Researcher: The target is acireductone dioxygenase from Protostomia: MVRAWYMDDSSEDQRLEHHRNPPKFIEIPQLCKSTGVEHFKIKHDSFETDDVLLNLKKERGYTYEDEFQTEESRPDYEAKLRTFYTEHIHTDEEIRLCLSGSGYFDVRDANDEWIRIEVTPGDLIIIPSGIYHRFTLDTKNFIRVKRYFVGEPIWTPYNRPADKMEARLNYLNKLKAGF

The starting minibinder is: FAGSLRLVYYDNGEAPNLDVRRRALALIDEIRAAPPAEQEAILARLRRYLDDSGSNYVVKDNEEGLHF

The two are predicted to dock like this:
Amino acid sequence: MVRAWYMDDSSEDQRLEHHRNPPKFIEIPQLCKSTGVEHFKIKHDSFETDDVLLNLKKERGYTYEDEFQTEESRPDYEAKLRTFYTEHIHTDEEIRLCLSGSGYFDVRDANDEWIRIEVTPGDLIIIPSGIYHRFTLDTKNFIRVKRYFVGEPIWTPYNRPADKMEARLNYLNKLKAGF
Amino acid sequence: FAGSLRLVYYDNGEAPNLDVRRRALALIDEIRAAPPAEQEAILARLRRYLDDSGSNYVVKDNEEGLHF
């Protein structure tokens, strides 16, 4: 079962779990309601024929897909860790299916608090356009993901502050109206 | 160069060719492990293989794909 929790305010290694004391978990339905983040469970070892994934691609129009991985052996590993962890938004949804390894997606909730979402093989996460978020590996230092887009990707991260961007304003309207 | 390589699939509703996917990923791994002087030659071989396969797989090497 995918785990998500409110983060502590510690400046310790970003790859640690960062639980509050006591731990403050959030259930996936409530995560979706409060942030718009969606989660689906996919059969990662046979994802090409997984009916949930096939239905998502058809319904949402995901016509582009690629595969991306990162690990300690890659050149510029440390620089990439810092870049991925810089708080930002995108103008597209971020759709990631974990095939191998693990990591954390952090998102801001309506009160501007960080929620950390753990992904492991089979977890498909959809992060809304305009939500402030970031990514980090955990201490296992490896993840391989499928990335999906409607058409050709726009990869550009817009680092916070980005509050005047149309994508951000649209996200805030959706948040106010309710997911 | 080798850090930006990735296999892209354009899904047109047809079943993907999993043999092509497997072979393409193996060639990408070979490129990443090869000395820099050999990497372009292996990439050219991979592109020819994909073109000849008639599949919707392509390899991209642009820096935009290095975002998470």

All the structures and effects here are computed predictions about the binding interface, not measurements.

What does D11M+E64Q do to the binder?

Modeller: Predicted affinity falls. The binder's loop residue Asp11 forms a salt bridge with the target's Lys57. Methionine packs more widely, reaching the target's Tyr62 and Tyr148, but has no charge to offer. Gln64 also loses most of Glu64's packing against the target's Trp155, so either loss could matter. The starting design stays.

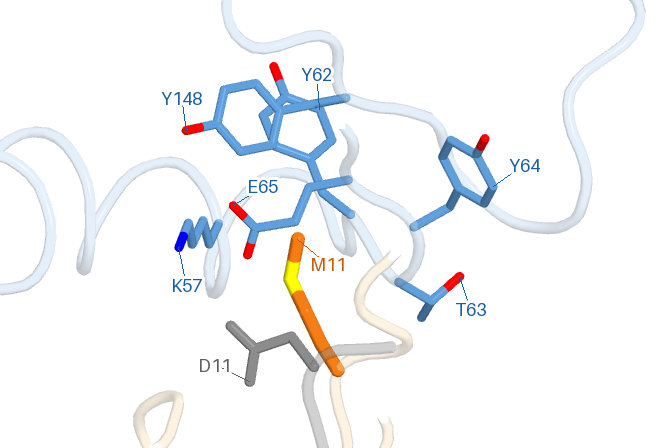
D11M near the target's Lys57, Tyr62 and Tyr148, with the old side chain gray, the new one orange and target residues blue. In every panel, a dashed line is a polar contact in that particular model; some don't hold up in repeat predictions, and the text doesn't count them.

Researcher: What about Y9R+H67T?

Modeller: Predicted affinity is essentially unchanged, so neither is kept. On the binder's first strand, Arg9 preserves the backbone pairing with the target's Glu65 and adds a salt bridge to it, but sits near the target's positive Lys57. In the tail, Thr67 still touches the target's Trp155 but loses Pro157. Gains and losses may cancel.

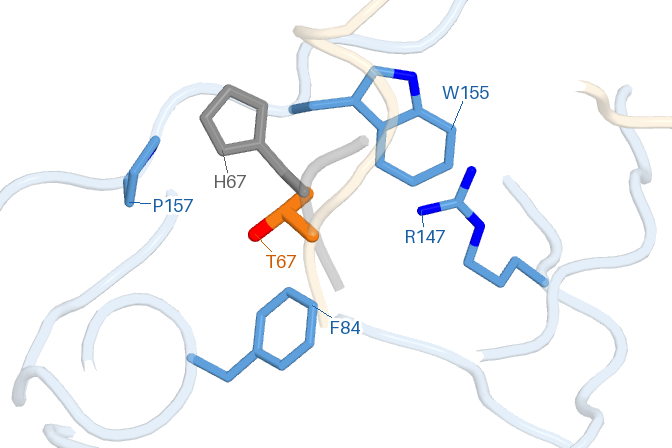
H67T beside the target's Arg147, Trp155 and Pro157.

Researcher: And Y9I+R21M?

Modeller: This is expected to hurt badly, and no reliable binding pose emerges. Arg21, on the binder's helix, normally packs against the target's Phe47 and forms salt bridges with its Glu48 and Glu67. Neutral methionine cannot supply those bridges, though replacing the strand's Tyr9 may contribute too.

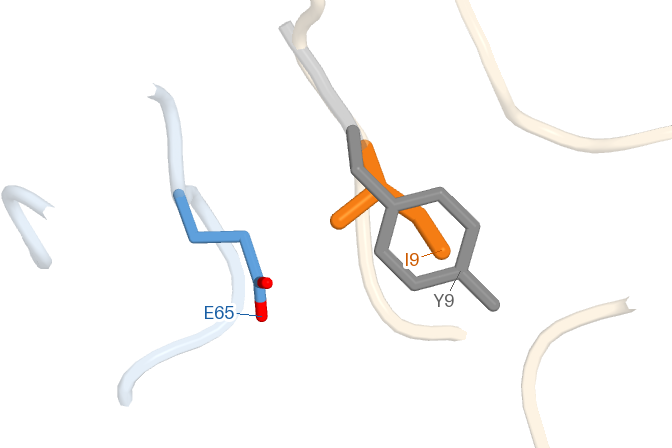
Y9I next to the target's Glu65.

Researcher: How does R21K+E64L fare?

Modeller: Predicted affinity falls sharply, again without a trustworthy pose. Lysine keeps the charge, but may lack the reach and broad hydrogen-bonding group that let arginine span the target's glutamates. Leucine also removes an acid from the binder's tail, beside the target's Trp155, so the cause is unresolved.

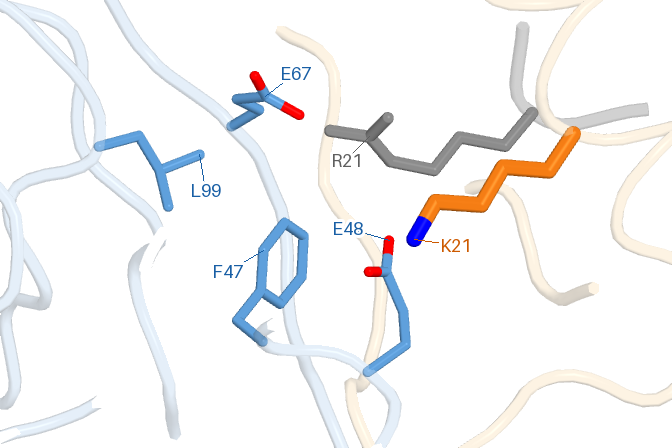
R21K, laid onto the earlier design's pose, near the target's Phe47, Glu48 and Glu67.

Researcher: What happens with D11E+F68Y?

Modeller: Little change in affinity is expected, and the starting design stands. Glu11 preserves the bridge to the target's Lys57. The binder's terminal Phe68 occupies a largely hydrophobic pocket. Tyrosine there gains hydrogen bonds to the target's Thr70 but gives up packing on its Arg96, Phe105 and Val145, apparently an even trade.

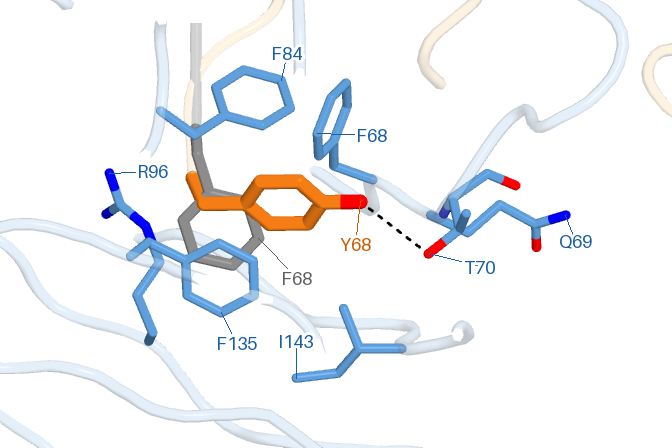
F68Y among the target's Phe68, Thr70, Phe84, Phe135 and Ile143.

Researcher: What comes of G3Y+R6Y+H67Y?

Modeller: Predicted affinity rises, making this the best design so far. On the binder's strand, Tyr6 gives up arginine's salt bridge with the target's Asp66, but packs on its Asp66 and Phe68 and removes a positive charge near its Arg147. Tyr67 extends the tail's packing to the target's Thr83, while Tyr3 retains the backbone hydrogen bond to its Arg74. Better packing and less repulsion are plausible causes, and all three substitutions carry forward.

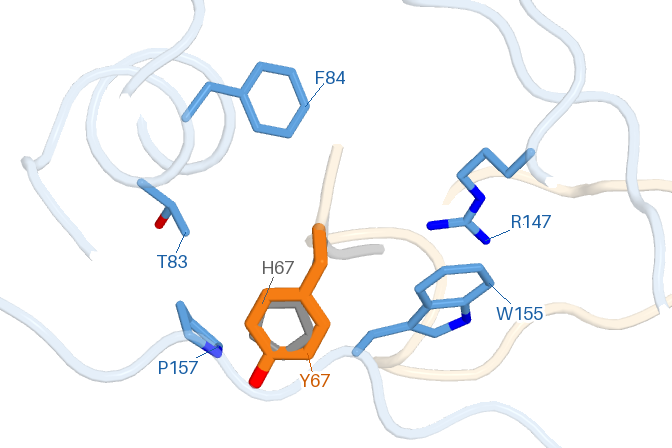
H67Y beside the target's Thr83, Trp155 and Pro157.

Researcher: On that background, what about S4R+L7H+R32V?

Modeller: A large drop in affinity is predicted, with no dependable pose. The binder's Ser4 was hydrogen-bonded to the target's Glu71 and Lys80, Leu7 paired backbones with its Glu67, and the helix's Arg32 bridged to its Glu71. Arginine could repel that lysine, histidine could unsettle the strand, and valine cannot form the bridge.

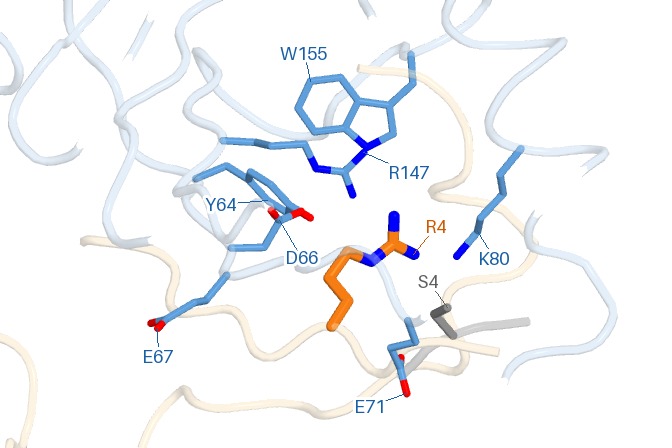
S4R, laid onto the earlier design's pose, with the target's Glu71 and Lys80.

Researcher: And Y3E+Y6R+E64N?

Modeller: It is expected to reduce affinity and is dropped. Glu3 gains a salt bridge to the target's Lys80 but loses the backbone bond to its Arg74. Arg6 regains the bridge to the target's Asp66, along with the likely repulsion from Arg147. Asn64 adds a hydrogen bond to the backbone of the target's Pro153. These additions apparently fail to repay the losses.

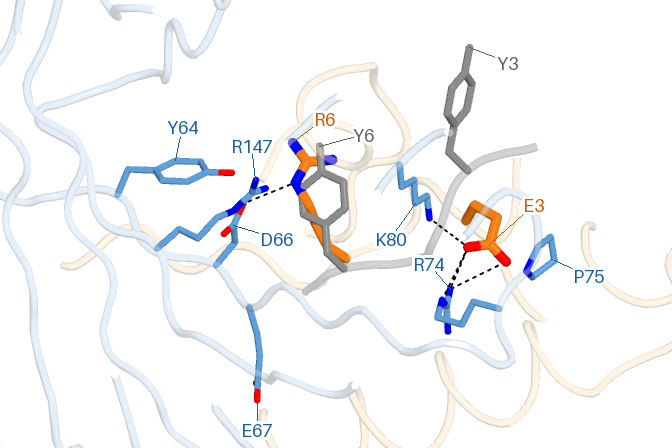
Y6R and Y3E with the target's Asp66, Arg74, Lys80 and Arg147.

Researcher: What does A2P+G65A do?

Modeller: The pair is expected to enhance affinity, and this becomes the best design so far. Pro2 makes no lasting target contact. At binder position 65, the backbone hydrogen bond switches from the target's Lys80 to its Arg147. The binder's Tyr3 now packs on the target's Arg74 and Pro75, although Ser4 loses its hydrogen bonds. Both substitutions restrict backbone motion, which may settle the binder's ends.

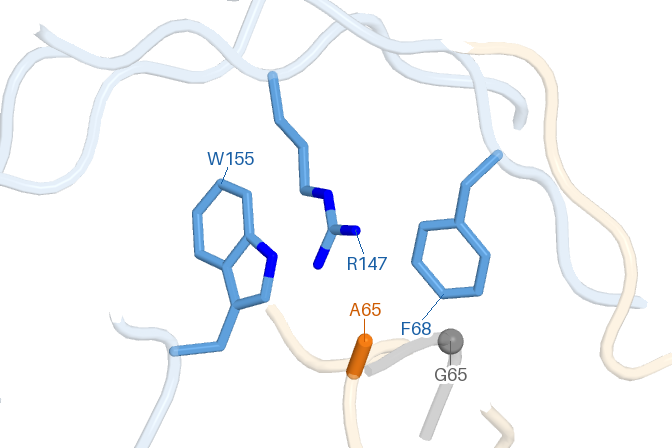
G65A near the target's Phe68, Arg147 and Trp155.

Researcher: How about V8N+E63Y?

Modeller: Predicted affinity falls steeply, and the pose becomes uncertain. The binder's Val8 packed against the target's Tyr64 and Asp66, while Glu63 formed salt bridges with its Arg74 and Lys80. Asparagine is more polar and less suited to a strand, and tyrosine is uncharged, so both anchors may suffer.

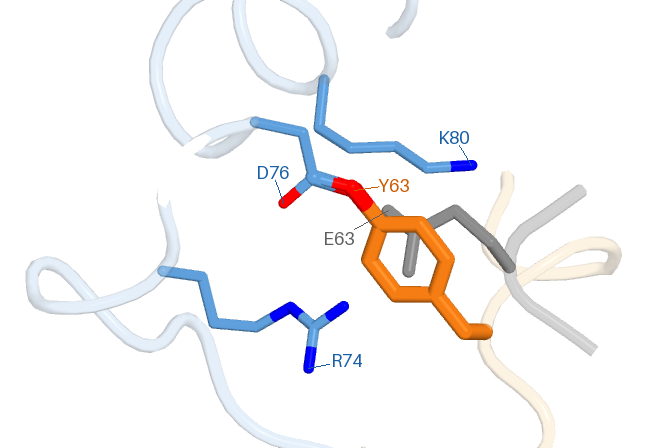
E63Y near the target's Arg74, Asp76 and Lys80.

Researcher: And D11E+Y67F?

Modeller: This is expected to hurt considerably. Glu11 keeps the same contacts as aspartate. Phe67 lacks the hydroxyl that bonded to the backbone of the target's Thr83, and it trades packing on the target's His88 for Trp155. Since D11E appeared earlier in a neutral mutant, suspicion falls on Y67F, though it is not isolated.

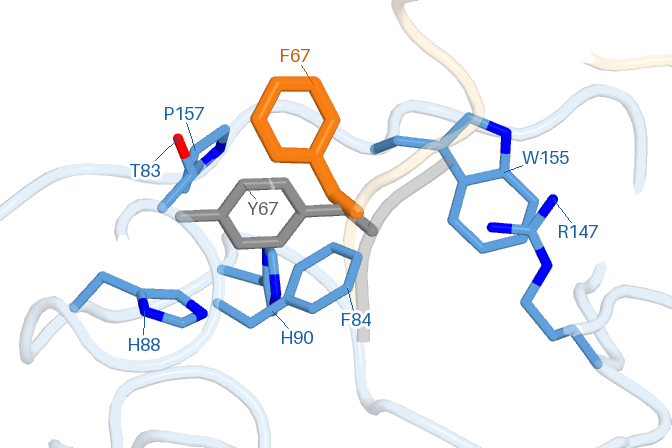
Y67F with the target's Thr83, His88, Trp155 and Pro157.

Researcher: What is the effect of D11T+L25A?

Modeller: Affinity is predicted to fall a long way. Thr11 maintains the backbone pairing with the target's Thr63 but loses the bridge to its Lys57. Leu25 only grazed the target, so alanine might instead weaken packing around the binder's own helix. The binder's Tyr3 also loses its packing.

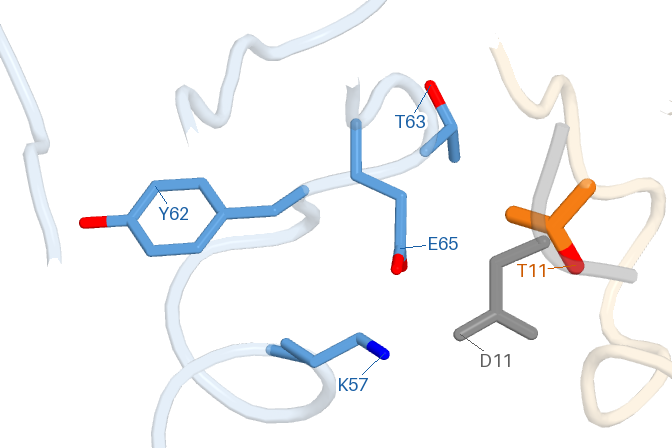
D11T beside the target's Lys57, Thr63 and Glu65.

Researcher: What about Y9I+D11Y+A65Y?

Modeller: Together they are expected to reduce affinity greatly. Ile9 retains tyrosine's contacts with the target's Glu65. Tyr11 rests against the target's Lys57 without a salt bridge. Tyr65 loses the backbone bond to the target's Arg147 and makes little contact in return, suggesting that bulk displaces the tail.

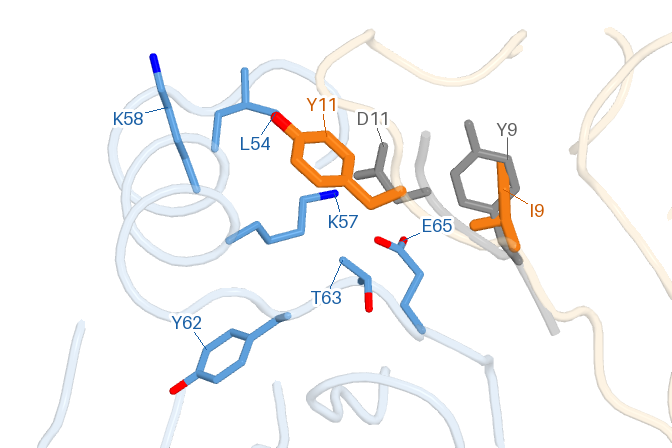
D11Y and Y9I with the target's Lys57, Thr63 and Glu65.

Researcher: And Y3L+K60R+E63D?

Modeller: Predicted affinity falls. Leu3 loses tyrosine's hold on the target's Arg74 and Pro75. Arg60, on the binder's second strand, preserves the salt bridge to the target's Glu152. The shorter Asp63 still bridges to the target's Arg74 but meets its Lys80 only through a backbone hydrogen bond. Keeping the charge may not make up for lost reach.

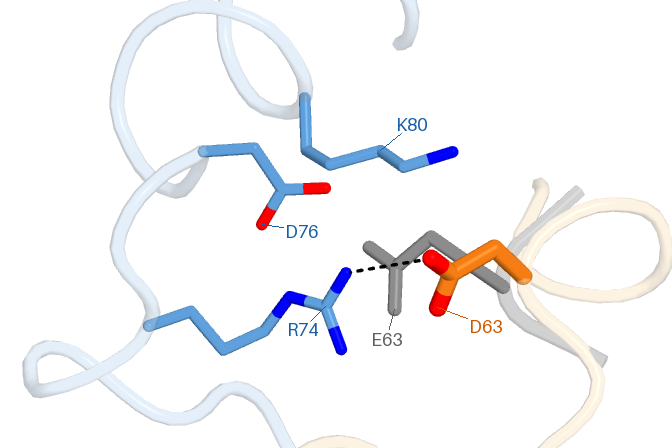
E63D near the target's Arg74, Asp76 and Lys80.

Researcher: How does D11T+E63Y+A65H compare?

Modeller: It is expected to hurt substantially. Thr11 forfeits the bridge to the target's Lys57, and Tyr63 those to its Arg74 and Lys80. His65 packs on the target's Phe68 but loses the backbone bond to its Arg147. The new packing seems poor compensation for these polar links.

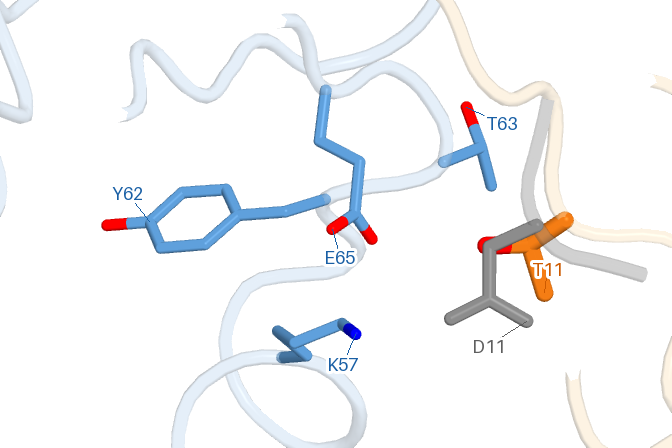
D11T with the target's Lys57, Tyr62 and Thr63.

Researcher: What happens with R21Y+Y67D+F68V?

Modeller: The mutant is expected to reduce affinity. Tyr21 replaces arginine's salt bridges with a hydrogen bond to the target's Glu67. Asp67 touches the target's Phe84 but loses Thr83, His88 and Pro157. The smaller Val68 stays in the pocket without reaching the target's Ile143 or Val145. The contacts don't explain why this costs less than D11E+Y67F.

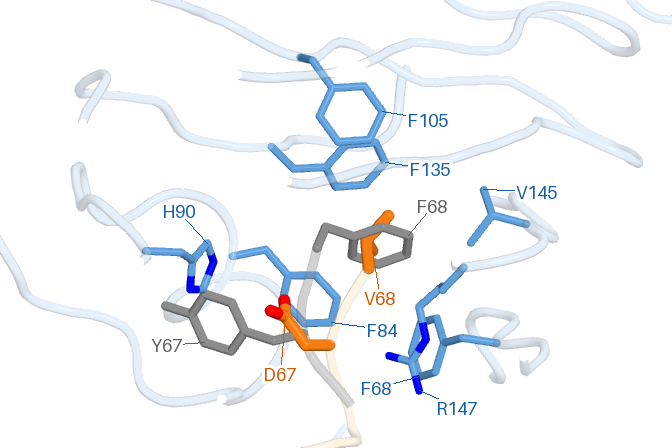
F68V and Y67D among the target's Phe84, Phe105, Phe135 and Arg147.

Researcher: And L18R+R32S?

Modeller: Predicted affinity falls markedly. On the binder's helix, Arg18 still packs against the target's Glu48 and adds a hydrogen bond to the backbone of its Asp45. Ser32 loses only a glancing contact with the target's Gln69. These local changes hardly account for the drop, though elsewhere the binder's Tyr3 and Glu63 both lose contacts with the target's Arg74.

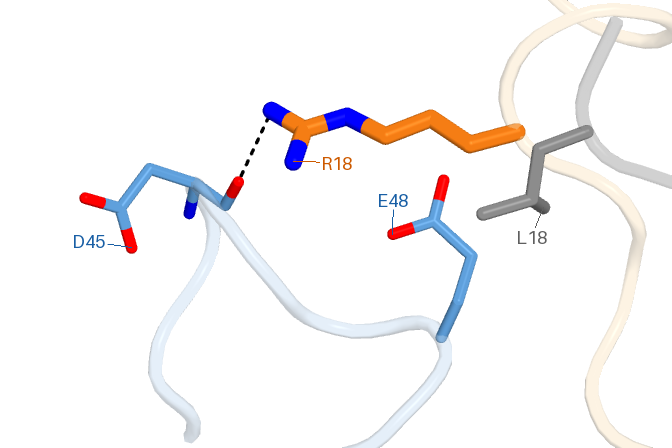
L18R beside the target's Asp45 and Glu48.

Researcher: What about Y10L+A65L?

Modeller: A large reduction in affinity is expected. On the binder's strand, Leu10 keeps packing against the target's Tyr64 but loses tyrosine's packing and hydrogen bond with its Glu152. Leu65 loses the backbone bond to the target's Arg147, as the other large residues at this position did. Either could contribute.

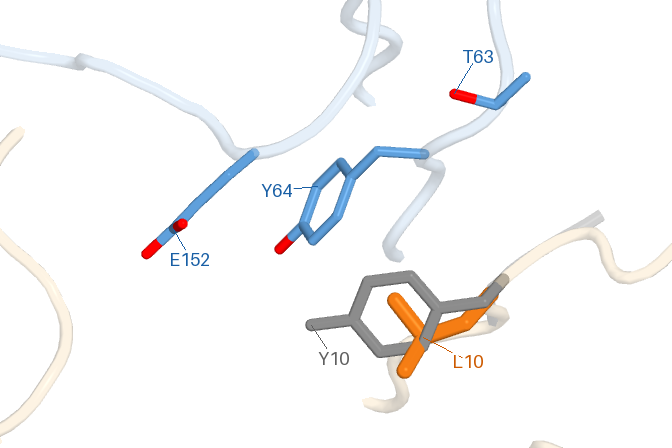
Y10L near the target's Thr63, Tyr64 and Glu152.

Researcher: Which design comes out best overall?

Modeller: The one combining G3Y+R6Y+H67Y with A2P+G65A. It has a confidently modelled interface and far higher predicted affinity than the start. Its sequence is: FPYSLYLVYYDNGEAPNLDVRRRALALIDEIRAAPPAEQEAILARLRRYLDDSGSNYVVKDNEEALYF

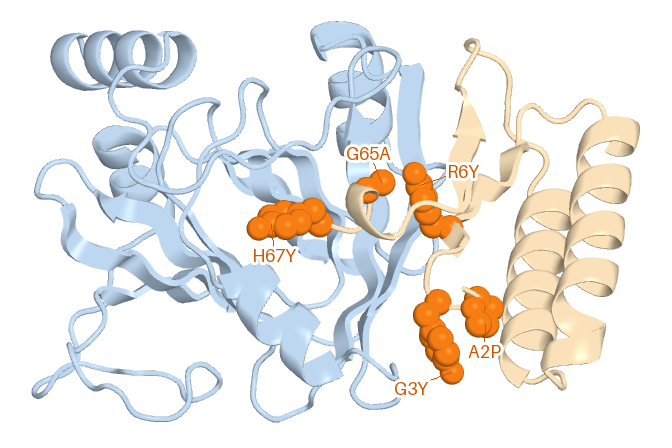
The whole final complex, with the target pale blue, the binder pale orange and side chains that differ from the start as orange spheres.

Researcher: What does this target want from a binder?

Modeller: The predictions favor a strand, binder residues 7 to 11, whose backbone pairs with the target's Glu67, Glu65 and Thr63. Along it, Val8 and Tyr10 pack on the target's Tyr64, and Tyr10 also bonds to its Glu152. Just before it, tyrosines at 3 and 6 lie against the target's Arg74 and Asp66.

They also favor matched charges: an acid at binder position 11 for the target's Lys57, arginine at 21 for its Glu48 and Glu67, a base at 60 for its Glu152, and glutamate at 63 for its Arg74 and Lys80.

In the binder's tail, they favor a small alanine at 65, tyrosine at 67 to reach the target's Thr83, and an aromatic ring at 68 for the pocket lined by the target's Phe68, Phe84, Phe105 and Phe135.

They argue against bulk at 65, neutralizing 11, 21 or 63, and a positive charge at 6 near the target's Arg147. Because every mutant combines substitutions, each single-position preference remains an inference.